The target is a Dyella protein annotated as Pathogenicity locus.

Target sequence: MEQFSDWERGCLLDVPGIGLAVVSRLEQIGICTLDQLADAEVDDVLLQISTLLGAACWRTSPQARVAVMLAVALARHSAPLASSR

Starting antibody Fv, numbered sequentially along each chain: VH: QVQLVQSGAEVKKPGASVKVSCKASGYTFTDYDMHWVRQAPGQGLEWMGTIDPYIDLANYAQKFQGRVSMTRDTSTSTVYMELSSLRYEDTAVYYCARAYWDYDEDFSLSQFGGLGYWGQGTLVTVSS VL: QSVLTQPASVSGSPGQSITISCTGTSSDIGDYDSVSWYQQHPGKAPKLMIYEVSKRPSGVSSRFSGSKSGNTASLTISGLQAEDEADYYCFSGADGPGRVFGGGTKLTVL

Predicted starting complex, target first:
Amino acid sequence: MEQFSDWERGCLLDVPGIGLAVVSRLEQIGICTLDQLADAEVDDVLLQISTLLGAACWRTSPQARVAVMLAVALARHSAPLASSR
Amino acid sequence: QVQLVQSGAEVKKPGASVKVSCKASGYTFTDYDMHWVRQAPGQGLEWMGTIDPYIDLANYAQKFQGRVSMTRDTSTSTVYMELSSLRYEDTAVYYCARAYWDYDEDFSLSQFGGLGYWGQGTLVTVSS
Amino acid sequence: QSVLTQPASVSGSPGQSITISCTGTSSDIGDYDSVSWYQQHPGKAPKLMIYEVSKRPSGVSSRFSGSKSGNTASLTISGLQAEDEADYYCFSGADGPGRVFGGGTKLTVL
């Protein structure tokens, strides 16, 4: 299974609500770079994790939505720096 | 008040199928997973599977793959568990249980909450 | 595939504290906070006592607490009372189709 780099993981862990377990869930649904996360739709991420875990709380939780929104926003800010260099 | 009311006891012969219903009330039916757990006489709890009633997606324990089907009817707020090819060892009390979580500040994104509300149980007896 | 190991029985006297262990793997317990604990009296449905390792649902006595260390989760009951005599099960919700109960622990209050 592909993984975020150490730098990328460090960025994600600074997002409120995003711990190592959530980073692992992103990797398990096939998101393992900030470039991929930047291109993701929040509702699709929530649904894929909900489906992976069989746990509706991921698609219904306001906290999960906010955390994923912030992670995608982080990725979008970081992706231009990574690609342009 | 959250309530889960299950269908009544069943007696079945080996090789038959049984379909147990669980009617939910007191909450938004499609917001929570419904789980099925069984307990053979004198034995422990055994998780069988779960269904997300909004997207109609079930996840089954490996032991029951191919023999169990979990479905729901959103118009009646009811989930169903059907177990086929019944054997004597399938004699058990079958419970539906709704997922529990609290959306307060302590909710963890990495977690399954728990089985917070339970039906009264349905005894299924498999005998000749 | 997951197996959660609990002691078959534990006992204590009224007023004492007891701890029930639940041991699994890193994928069941160690890496995730998905353990819940259930109390079951004879002839009754199980009751959720602890979820997400250490959280108590509304209405559950503060005498019940949960924790984990490595791959072992623990349920601690302080101020033991006669009504605490029951079967106790741990459950791991970390893996979708791999969700599993422990074998159960019979608590006797002497």
């Amino acid at each position: 299974m592909e993984q975020f780099s150490d730098w990328e993981r460090g960025c994600l862990l600074d997002v409120p609500g995003i711990g190592l377990a959530v980073v692992s869930r992103l990797e398990q649904i096939g998101i393992c770079t900030l470039d991929q996360l930047a291109d993701a739709e929040v509702d699709d991420v929530l649904l894929q994790i909900s489906t992976l875990l069989g746990a509706a709380c991921w698609r219904t939780s306001p906290q999960a939505r906010v955390a994923v929104m912030l992670a995608v926003a982080l990725a979008r800010h970081s992706a231009p720096l990574a690609s342009s260099r | 008040q959250v309530q889960l009311v299950q269908s009544g006891a069943e007696v079945k012969k080996p090789g038959a199928s049984v379909k147990v219903s669980c009617k939910a009330s007191g909450y938004t039916f499609t917001d929570y997973d419904m789980h099925w757990v069984r307990q053979a006489p004198g034995q422990g709890l055994e998780w069988m599977g779960t269904i997300d009633p909004y997207i109609d997606l079930a996840n089954y324990a490996q032991k029951f793959q191919g023999r169990v089907s979990m479905t729901r009817d959103t118009s009646t707020s009811t989930v169903y568990m059907e177990l086929s090819s019944l054997r004597y060892e399938d004699t058990a009390v079958y419970y539906c249980a709704r997922a529990y979580w609290d959306y307060d500040e302590d909710f963890s994104l990495s977690q399954f909450g728990g089985l917070g509300y339970w039906g009264q149980g349905t005894l299924v007896t498999v005998s000749s | 595939q997951s197996v959660l190991t609990q002691p078959a029985s534990v006992s204590g006297s009224p007023g004492q504290s007891i701890t029930i262990s639940c041991t699994g793997t890193s994928s069941d317990i160690g890496d995730y906070d998905s353990v819940s604990w259930y109390q079951q009296h004879p002839g009754k449905a199980p009751k959720l006592m602890i979820y997400e390792v250490s959280k108590r649902p509304s209405g559950v006595s503060s005498r019940f607490s949960g924790s984990k260390s490595g791959n072992t989760a623990s349920l601690t009951i302080s101020g033991l009372q006669a009504e605490d005599e029951a079967d106790y099960y741990c459950f791991s919700g970390a893996d979708g189709p791999g969700r599993v109960f422990g074998g159960g622990t019979k608590l006797t209050v002497l």

All structures and binding outcomes here are computed predictions, not measurements.

The first round makes the heavy-chain edit Thr50Tyr, which underperforms the starting design in silico. Threonine only grazes target Gly54, and with tyrosine the complex cannot be modelled reliably. The ring may be too large for this spot, but there are no dependable new contacts to check that against. The starting design remains the parent, the design each new edit is made on.

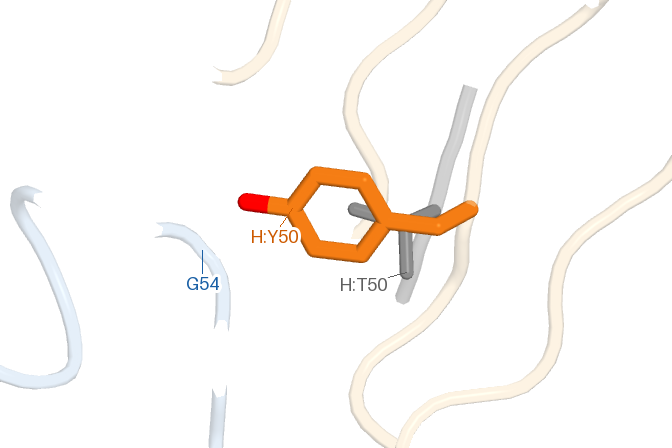
Heavy-chain Thr50Tyr beside target Gly54, with the old side chain in gray, the new one in orange and the target in blue. Here and below, any dashes link polar atoms that lie close in one sampled model; the description keeps to bonds found in a majority of the models.

Heavy-chain Ser110Gly, in CDR-H3, is predicted to be harmless but no help. Serine rests against target Ala21, whereas glycine just brushes target Arg25 and Trp58, and the backbone of heavy-chain Leu109 loses its hydrogen bond to that tryptophan. These contacts seem dispensable here, and the parent is unchanged.

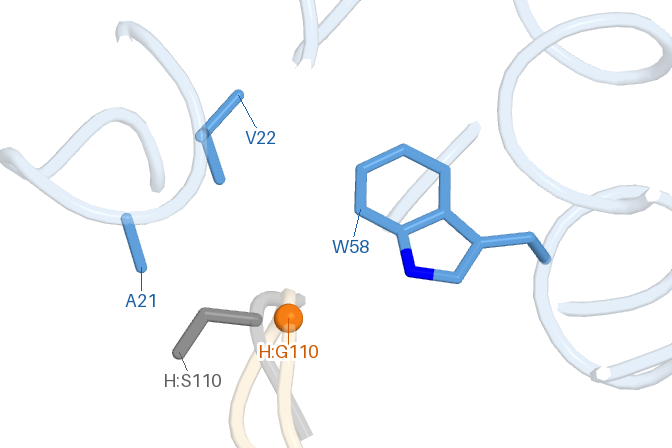
Heavy-chain Ser110Gly with target Ala21, Val22 and Trp58.

With heavy-chain Leu57Met, in CDR-H2, the modelled interaction stays about as strong. Both side chains lie against target Thr51, so one flexible hydrophobic group apparently stands in for another. Light-chain Tyr32 loses contact with target Ala21 at no evident cost. The parent keeps its leucine.

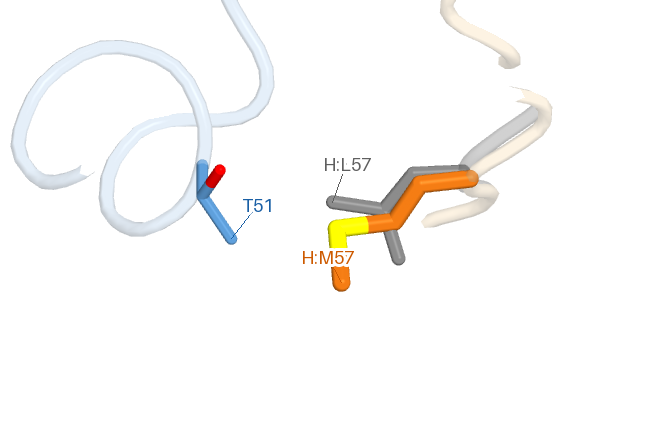
Heavy-chain Leu57Met next to target Thr51.

Round four tries heavy-chain Leu57Ile, and the modelled interface improves. Isoleucine still meets target Thr51, and heavy-chain Thr50 now settles against target Gly54. Because isoleucine branches closer to the backbone than leucine, it may hold this stretch of the antibody in a more suitable shape. This variant becomes the parent.

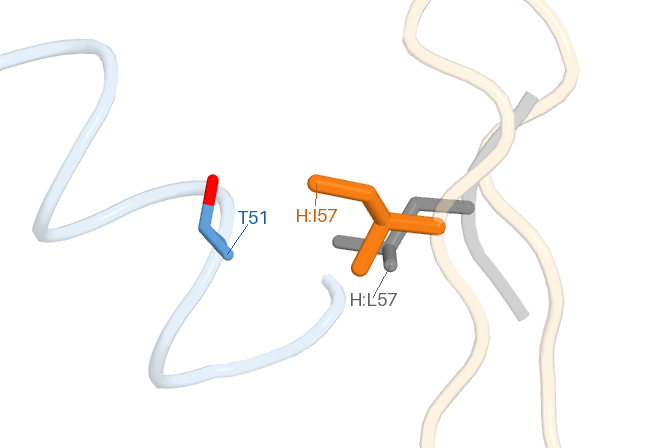
Heavy-chain Leu57Ile next to target Thr51.

The light-chain edits Gly96Glu and Arg99Lys, both in CDR-L3, are together predicted to diminish binding sharply. In the parent, Gly96 skims target Leu52 and Leu53, while Arg99 hydrogen-bonds to the backbone of target Leu53 and Gly54. The variant has no trustworthy placement on the target. Lysine may fail to reproduce the bonds of arginine's broad tip, or glutamate may crowd a charge against the leucines. Neither edit is kept.

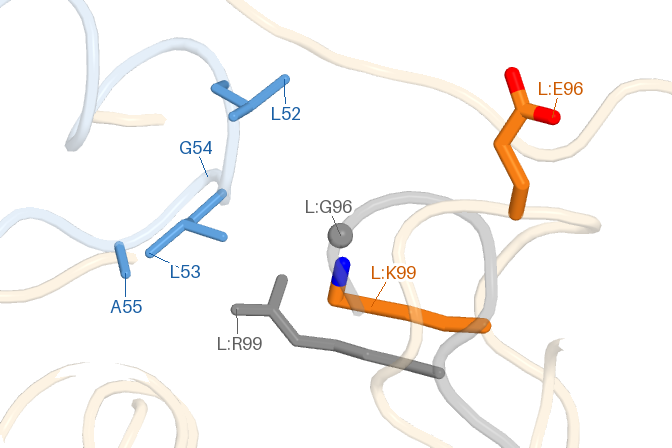
Light-chain Gly96Glu and Arg99Lys with target Leu52, Leu53, Gly54 and Ala55.

Heavy-chain Asp31Gly, in CDR-H1, makes the modelled interaction weaker and is dropped. Either residue makes only glancing contact with target Ala56 and Thr60, but heavy-chain Thr50 no longer sits against target Gly54. Glycine's extra backbone freedom may loosen the loop and disturb its neighbours.

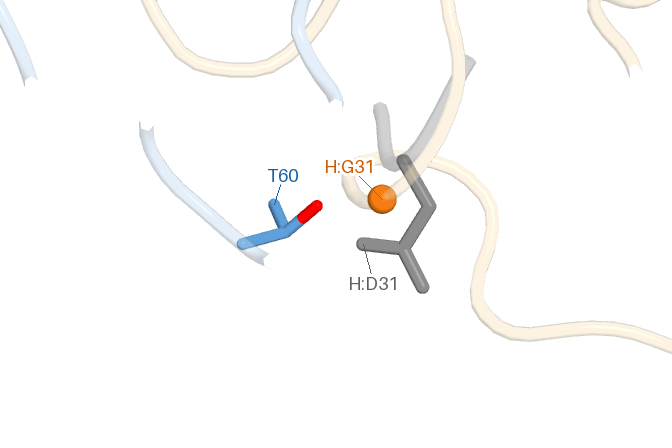
Heavy-chain Asp31Gly near target Thr60.

Next comes light-chain Asp95Asn, which is predicted to boost binding. Neither residue holds a consistent contact with the target, so the contacts do not explain the gain. Removing a negative charge while keeping nearly the same shape might suit CDR-L3 or its surroundings. The edit joins heavy-chain Ile57 in the parent.

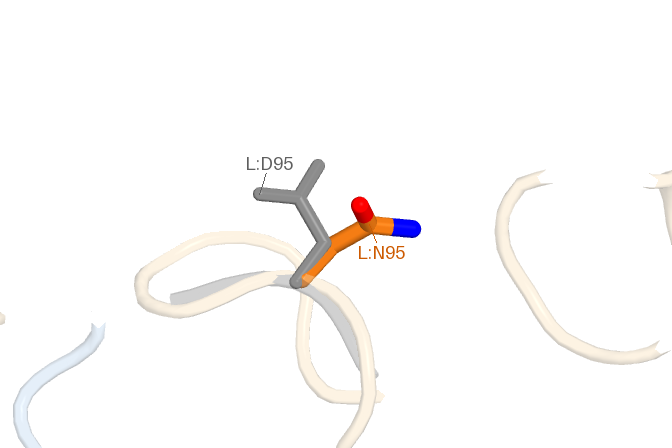
Light-chain Asp95Asn, with no target residue close enough to draw.

Round eight pairs heavy-chain Thr30Arg with heavy-chain Asn59Phe, and the modelled interface deteriorates badly. Position 30 keeps its backbone hydrogen bond to target Arg59. Phenylalanine presses on target Thr51 and Gly54, which asparagine hardly reaches, while heavy-chain Thr50, Ile57 and Phe107 lose their respective contacts with target Gly54, Thr51 and Gln63. The ring may displace its neighbours, or the new arginine may repel the target's. Both edits are discarded.

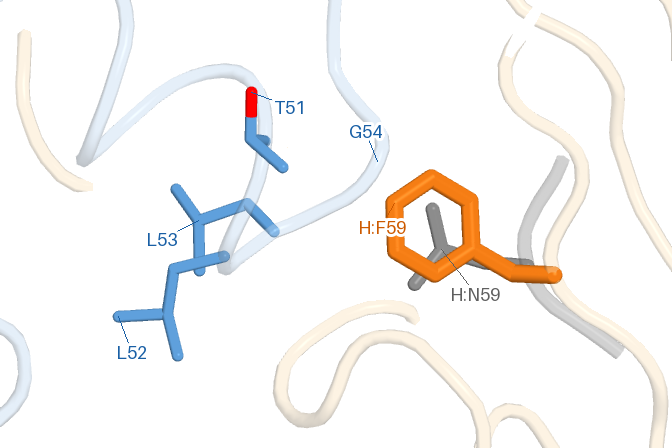
Heavy-chain Asn59Phe with target Thr51, Leu52, Leu53 and Gly54.

Heavy-chain Tyr103Gln, in CDR-H3, is predicted to be harmful. Tyrosine hydrogen-bonds to target Thr60 and lies across target Thr60, Ser61 and Pro62. Glutamine retains only the backbone hydrogen bond to target Gln63. Although polar, it lacks the flat ring that probably lets tyrosine cover this patch, and the parent keeps tyrosine.

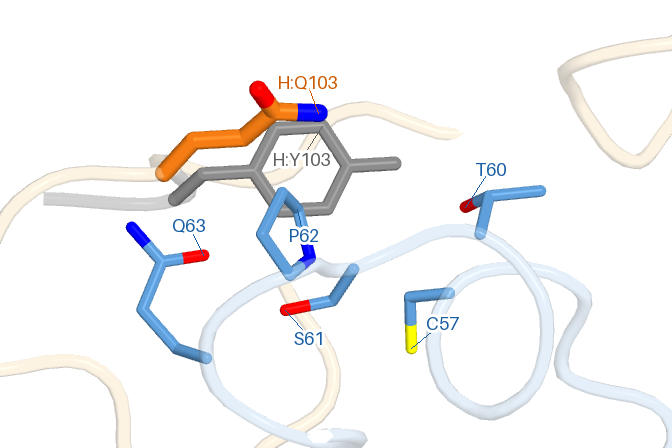
Heavy-chain Tyr103Gln with target Cys57, Thr60, Ser61, Pro62 and Gln63.

A variant combining heavy-chain Asp52Glu and Ser108Thr greatly underperforms the parent in silico and is set aside. Asp52 forms a salt bridge with target Arg59, while Ser108 lightly touches the target around Gly17 to Val22. No reliable complex emerges after the edits. Glutamate's extra length could misplace the charge, though threonine's added methyl group could also be responsible.

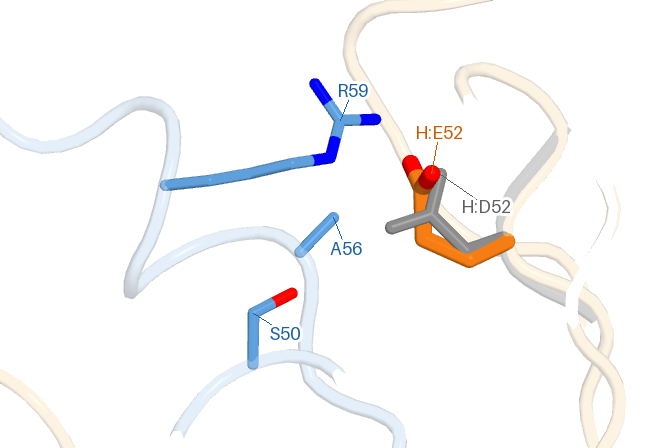
Heavy-chain Asp52Glu, laid onto the parent's pose, with target Ser50, Ala56 and Arg59.

With heavy-chain Ile57Gln and Phe107Thr, the modelled interaction gets weaker. Glutamine stays against target Thr51 and adds a hydrogen bond to its backbone. Threonine, however, keeps none of phenylalanine's contacts with target Cys57, Trp58, Ser61, Gln63 and Ala64. Elsewhere, heavy-chain Leu109 reaches target Gly17 and heavy-chain Thr50 leaves target Gly54. Losing the aromatic ring is a plausible cause, but neither edit is tested alone, and the parent stands.

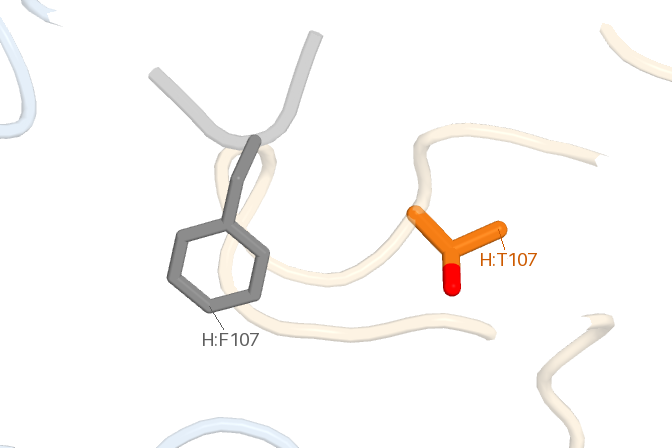
Heavy-chain Phe107Thr, with the parent laid onto the new pose and no target residue close enough to draw.

Round twelve brings heavy-chain Leu109Ile and light-chain Ala94Gly, and the pair outperforms the parent in silico. Leu109, though well engaged in the starting design, has no stable target contact in this parent. Isoleucine nestles against target Trp58, Gln63 and Ala64, where the tryptophan and alanine offer nonpolar surface. Light-chain position 94 keeps its backbone hydrogen bond to target Arg25.

Other heavy-chain contacts shift too. Ser110 meets target Cys57, the Gln111 backbone bonds to target Trp58, and Tyr103 trades its backbone bond to target Gln63 for packing. Thr50 and Ile57 ease away from target Gly54 and Thr51. This suggests that CDR-H3 reseats itself, though neither edit can be credited alone. Both pass into the parent.

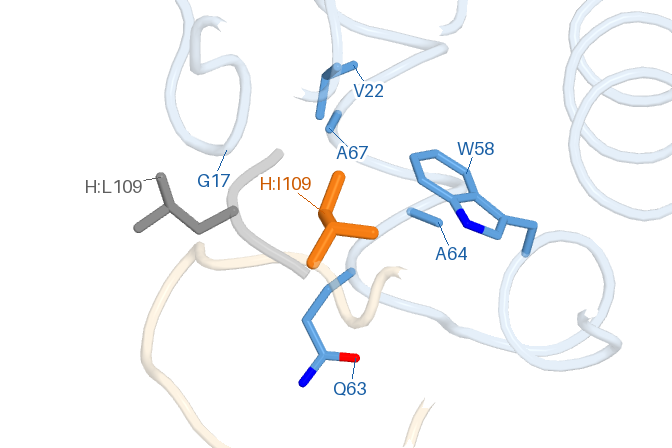
Heavy-chain Leu109Ile, with the parent laid onto the new pose, among target Gly17, Val22, Trp58, Gln63, Ala64 and Ala67.

The reversal heavy-chain Ile57Leu is predicted to diminish binding. Leucine sits against target Thr51, which isoleucine now only grazes, so closer contact does not account for the result. As in round four, isoleucine may matter more for local shape than for what it touches, and it stays.

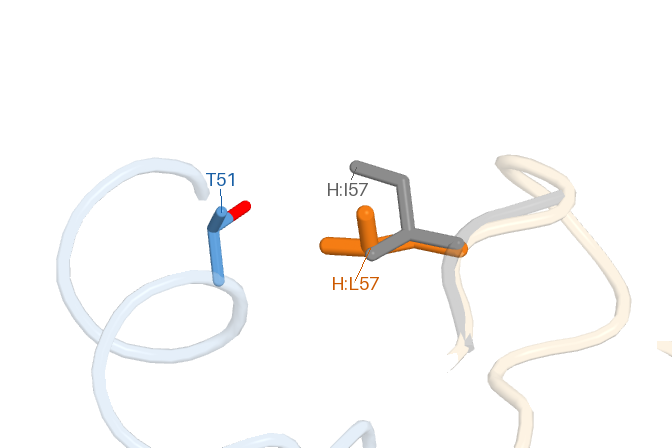
Heavy-chain Ile57Leu next to target Thr51.

Heavy-chain Asp33Ile, in CDR-H1, is predicted to be very harmful and is rejected. Aspartate fits against target Ala55 and Ala56 and hydrogen-bonds to the latter's backbone. The isoleucine variant cannot be placed with confidence. Its side chain cannot accept that bond, which would likely leave a polar group on the target without a partner.

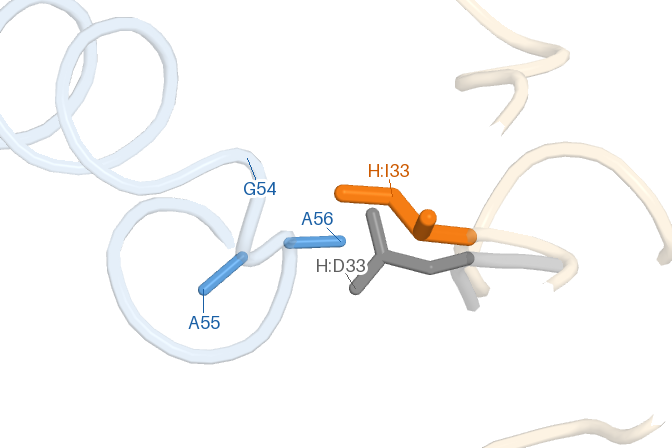
Heavy-chain Asp33Ile, laid onto the parent's pose, with target Gly54, Ala55 and Ala56.

After heavy-chain Asp106Asn, the modelled interface deteriorates. Aspartate's faint contact with target Gln63 disappears, heavy-chain Ser110 leaves target Cys57, and heavy-chain Tyr103 goes from packing against target Gln63 back to a backbone bond. Light-chain Pro97 gains contact with target Leu53. The aspartate may help set the shape of CDR-H3, and the parent retains it.

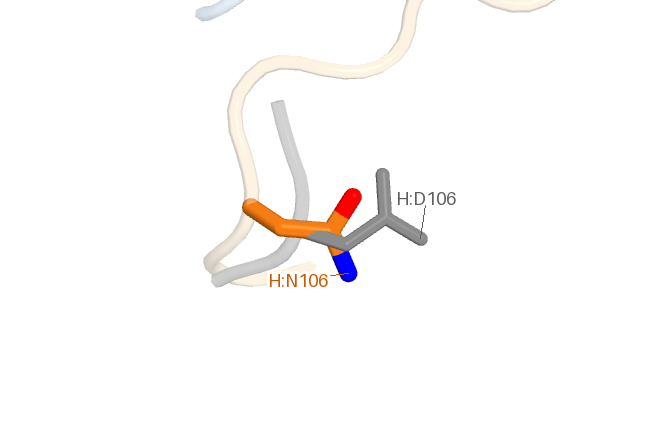
Heavy-chain Asp106Asn, with no target residue near enough to show.

Light-chain Gly96Phe makes the modelled interaction far weaker. Where glycine skims target Leu52 and Leu53, the ring leans on target Leu53 and Gly54. Meanwhile, heavy-chain Tyr103 and Ser110 pull away from target Gln63 and Cys57, and heavy-chain Gln111 loses its backbone bond to target Trp58. Bulk here may lever CDR-H3 out of position. Glycine stays.

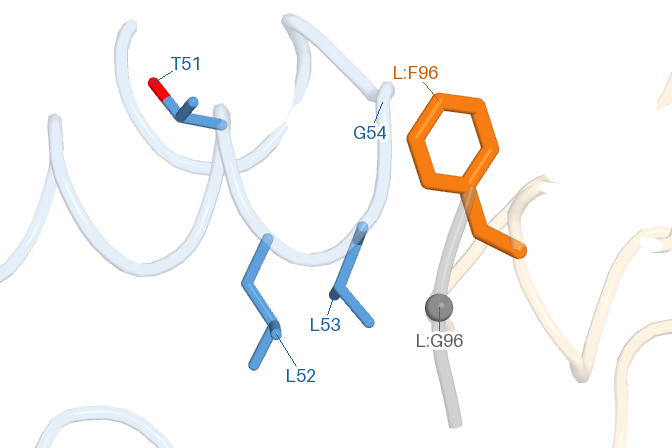
Light-chain Gly96Phe with target Thr51, Leu52, Leu53 and Gly54.

Light-chain Asn95Leu underperforms in silico by a wide margin and is not kept. In the current parent, asparagine's backbone hydrogen-bonds to target Gln28, whereas leucine contacts target Leu53 instead. In the heavy chain, Gln111 loses its bond to target Arg25, Phe107 replaces Ser110 against target Cys57, and Tyr103 swaps packing for a backbone bond at target Gln63. The hydrophobic side chain may draw CDR-L3 away from its polar partner and shift the wider interface.

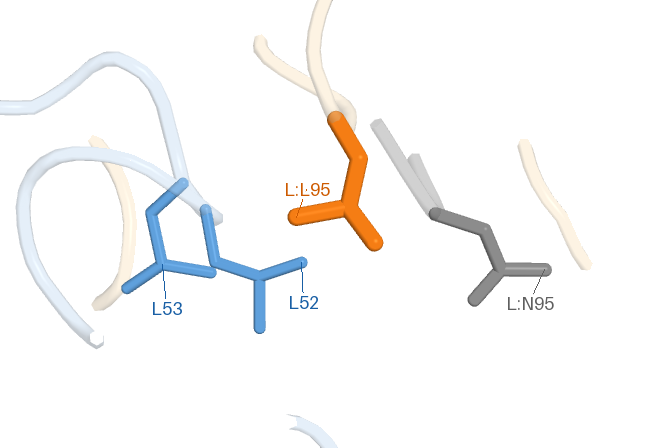
Light-chain Asn95Leu, with the parent laid onto the new pose, beside target Leu52 and Leu53.

Heavy-chain Tyr103Ala is predicted to diminish binding, leaving the parent as it is. Tyrosine's hydrogen bond to target Thr60 and its coverage of target Thr60 through Gln63 give way to just a backbone bond to Gln63. Heavy-chain Ser110 also loses target Cys57. Together with the glutamine variant, this suggests that the tyrosine side chain itself matters.

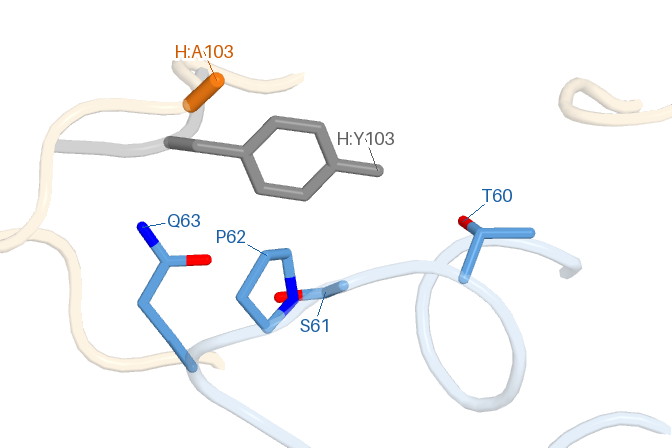
Heavy-chain Tyr103Ala with target Thr60, Ser61, Pro62 and Gln63.

The best design overall comes from round twelve and far outperforms the starting antibody in silico, with a confidently modelled interface. It carries heavy-chain Leu57Ile and Leu109Ile plus light-chain Ala94Gly and Asp95Asn.

Final sequence: VH: QVQLVQSGAEVKKPGASVKVSCKASGYTFTDYDMHWVRQAPGQGLEWMGTIDPYIDIANYAQKFQGRVSMTRDTSTSTVYMELSSLRYEDTAVYYCARAYWDYDEDFSISQFGGLGYWGQGTLVTVSS VL: QSVLTQPASVSGSPGQSITISCTGTSSDIGDYDSVSWYQQHPGKAPKLMIYEVSKRPSGVSSRFSGSKSGNTASLTISGLQAEDEADYYCFSGGNGPGRVFGGGTKLTVL

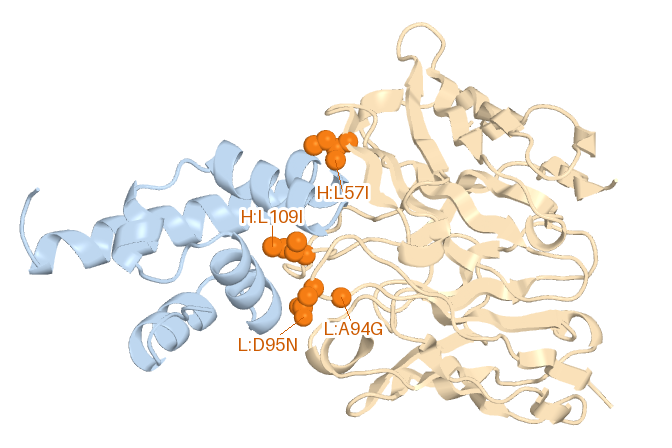
The final complex, with the target in pale blue, the antibody in pale orange and side chains that differ from the start as orange spheres.

For this target, the predictions favor polar anchors along the stretch from Leu53 to Arg59. Heavy-chain Asp33 and light-chain Arg99 hydrogen-bond to the target's backbone, and heavy-chain Asp52 pairs with target Arg59, although only Asp33 is tested alone. They also favor aromatic and hydrophobic side chains in CDR-H3, most clearly heavy-chain Tyr103 across target Thr60 to Gln63. Paired edits lend more tentative support to heavy-chain Phe107, and to heavy-chain Ile109 against target Trp58 in combination with light-chain Gly94.

Around those anchors, the models prefer isoleucine at heavy-chain 57, neutral, polar asparagine at light-chain 95 and glycine at light-chain 96. They disfavor replacing heavy-chain Asp31 with glycine or Asp106 with asparagine, even though both hardly touch the target. They also argue against adding bulk opposite target Thr51 to Gly54, where every variant with a new aromatic ring fares worse, even when the ring makes contacts of its own.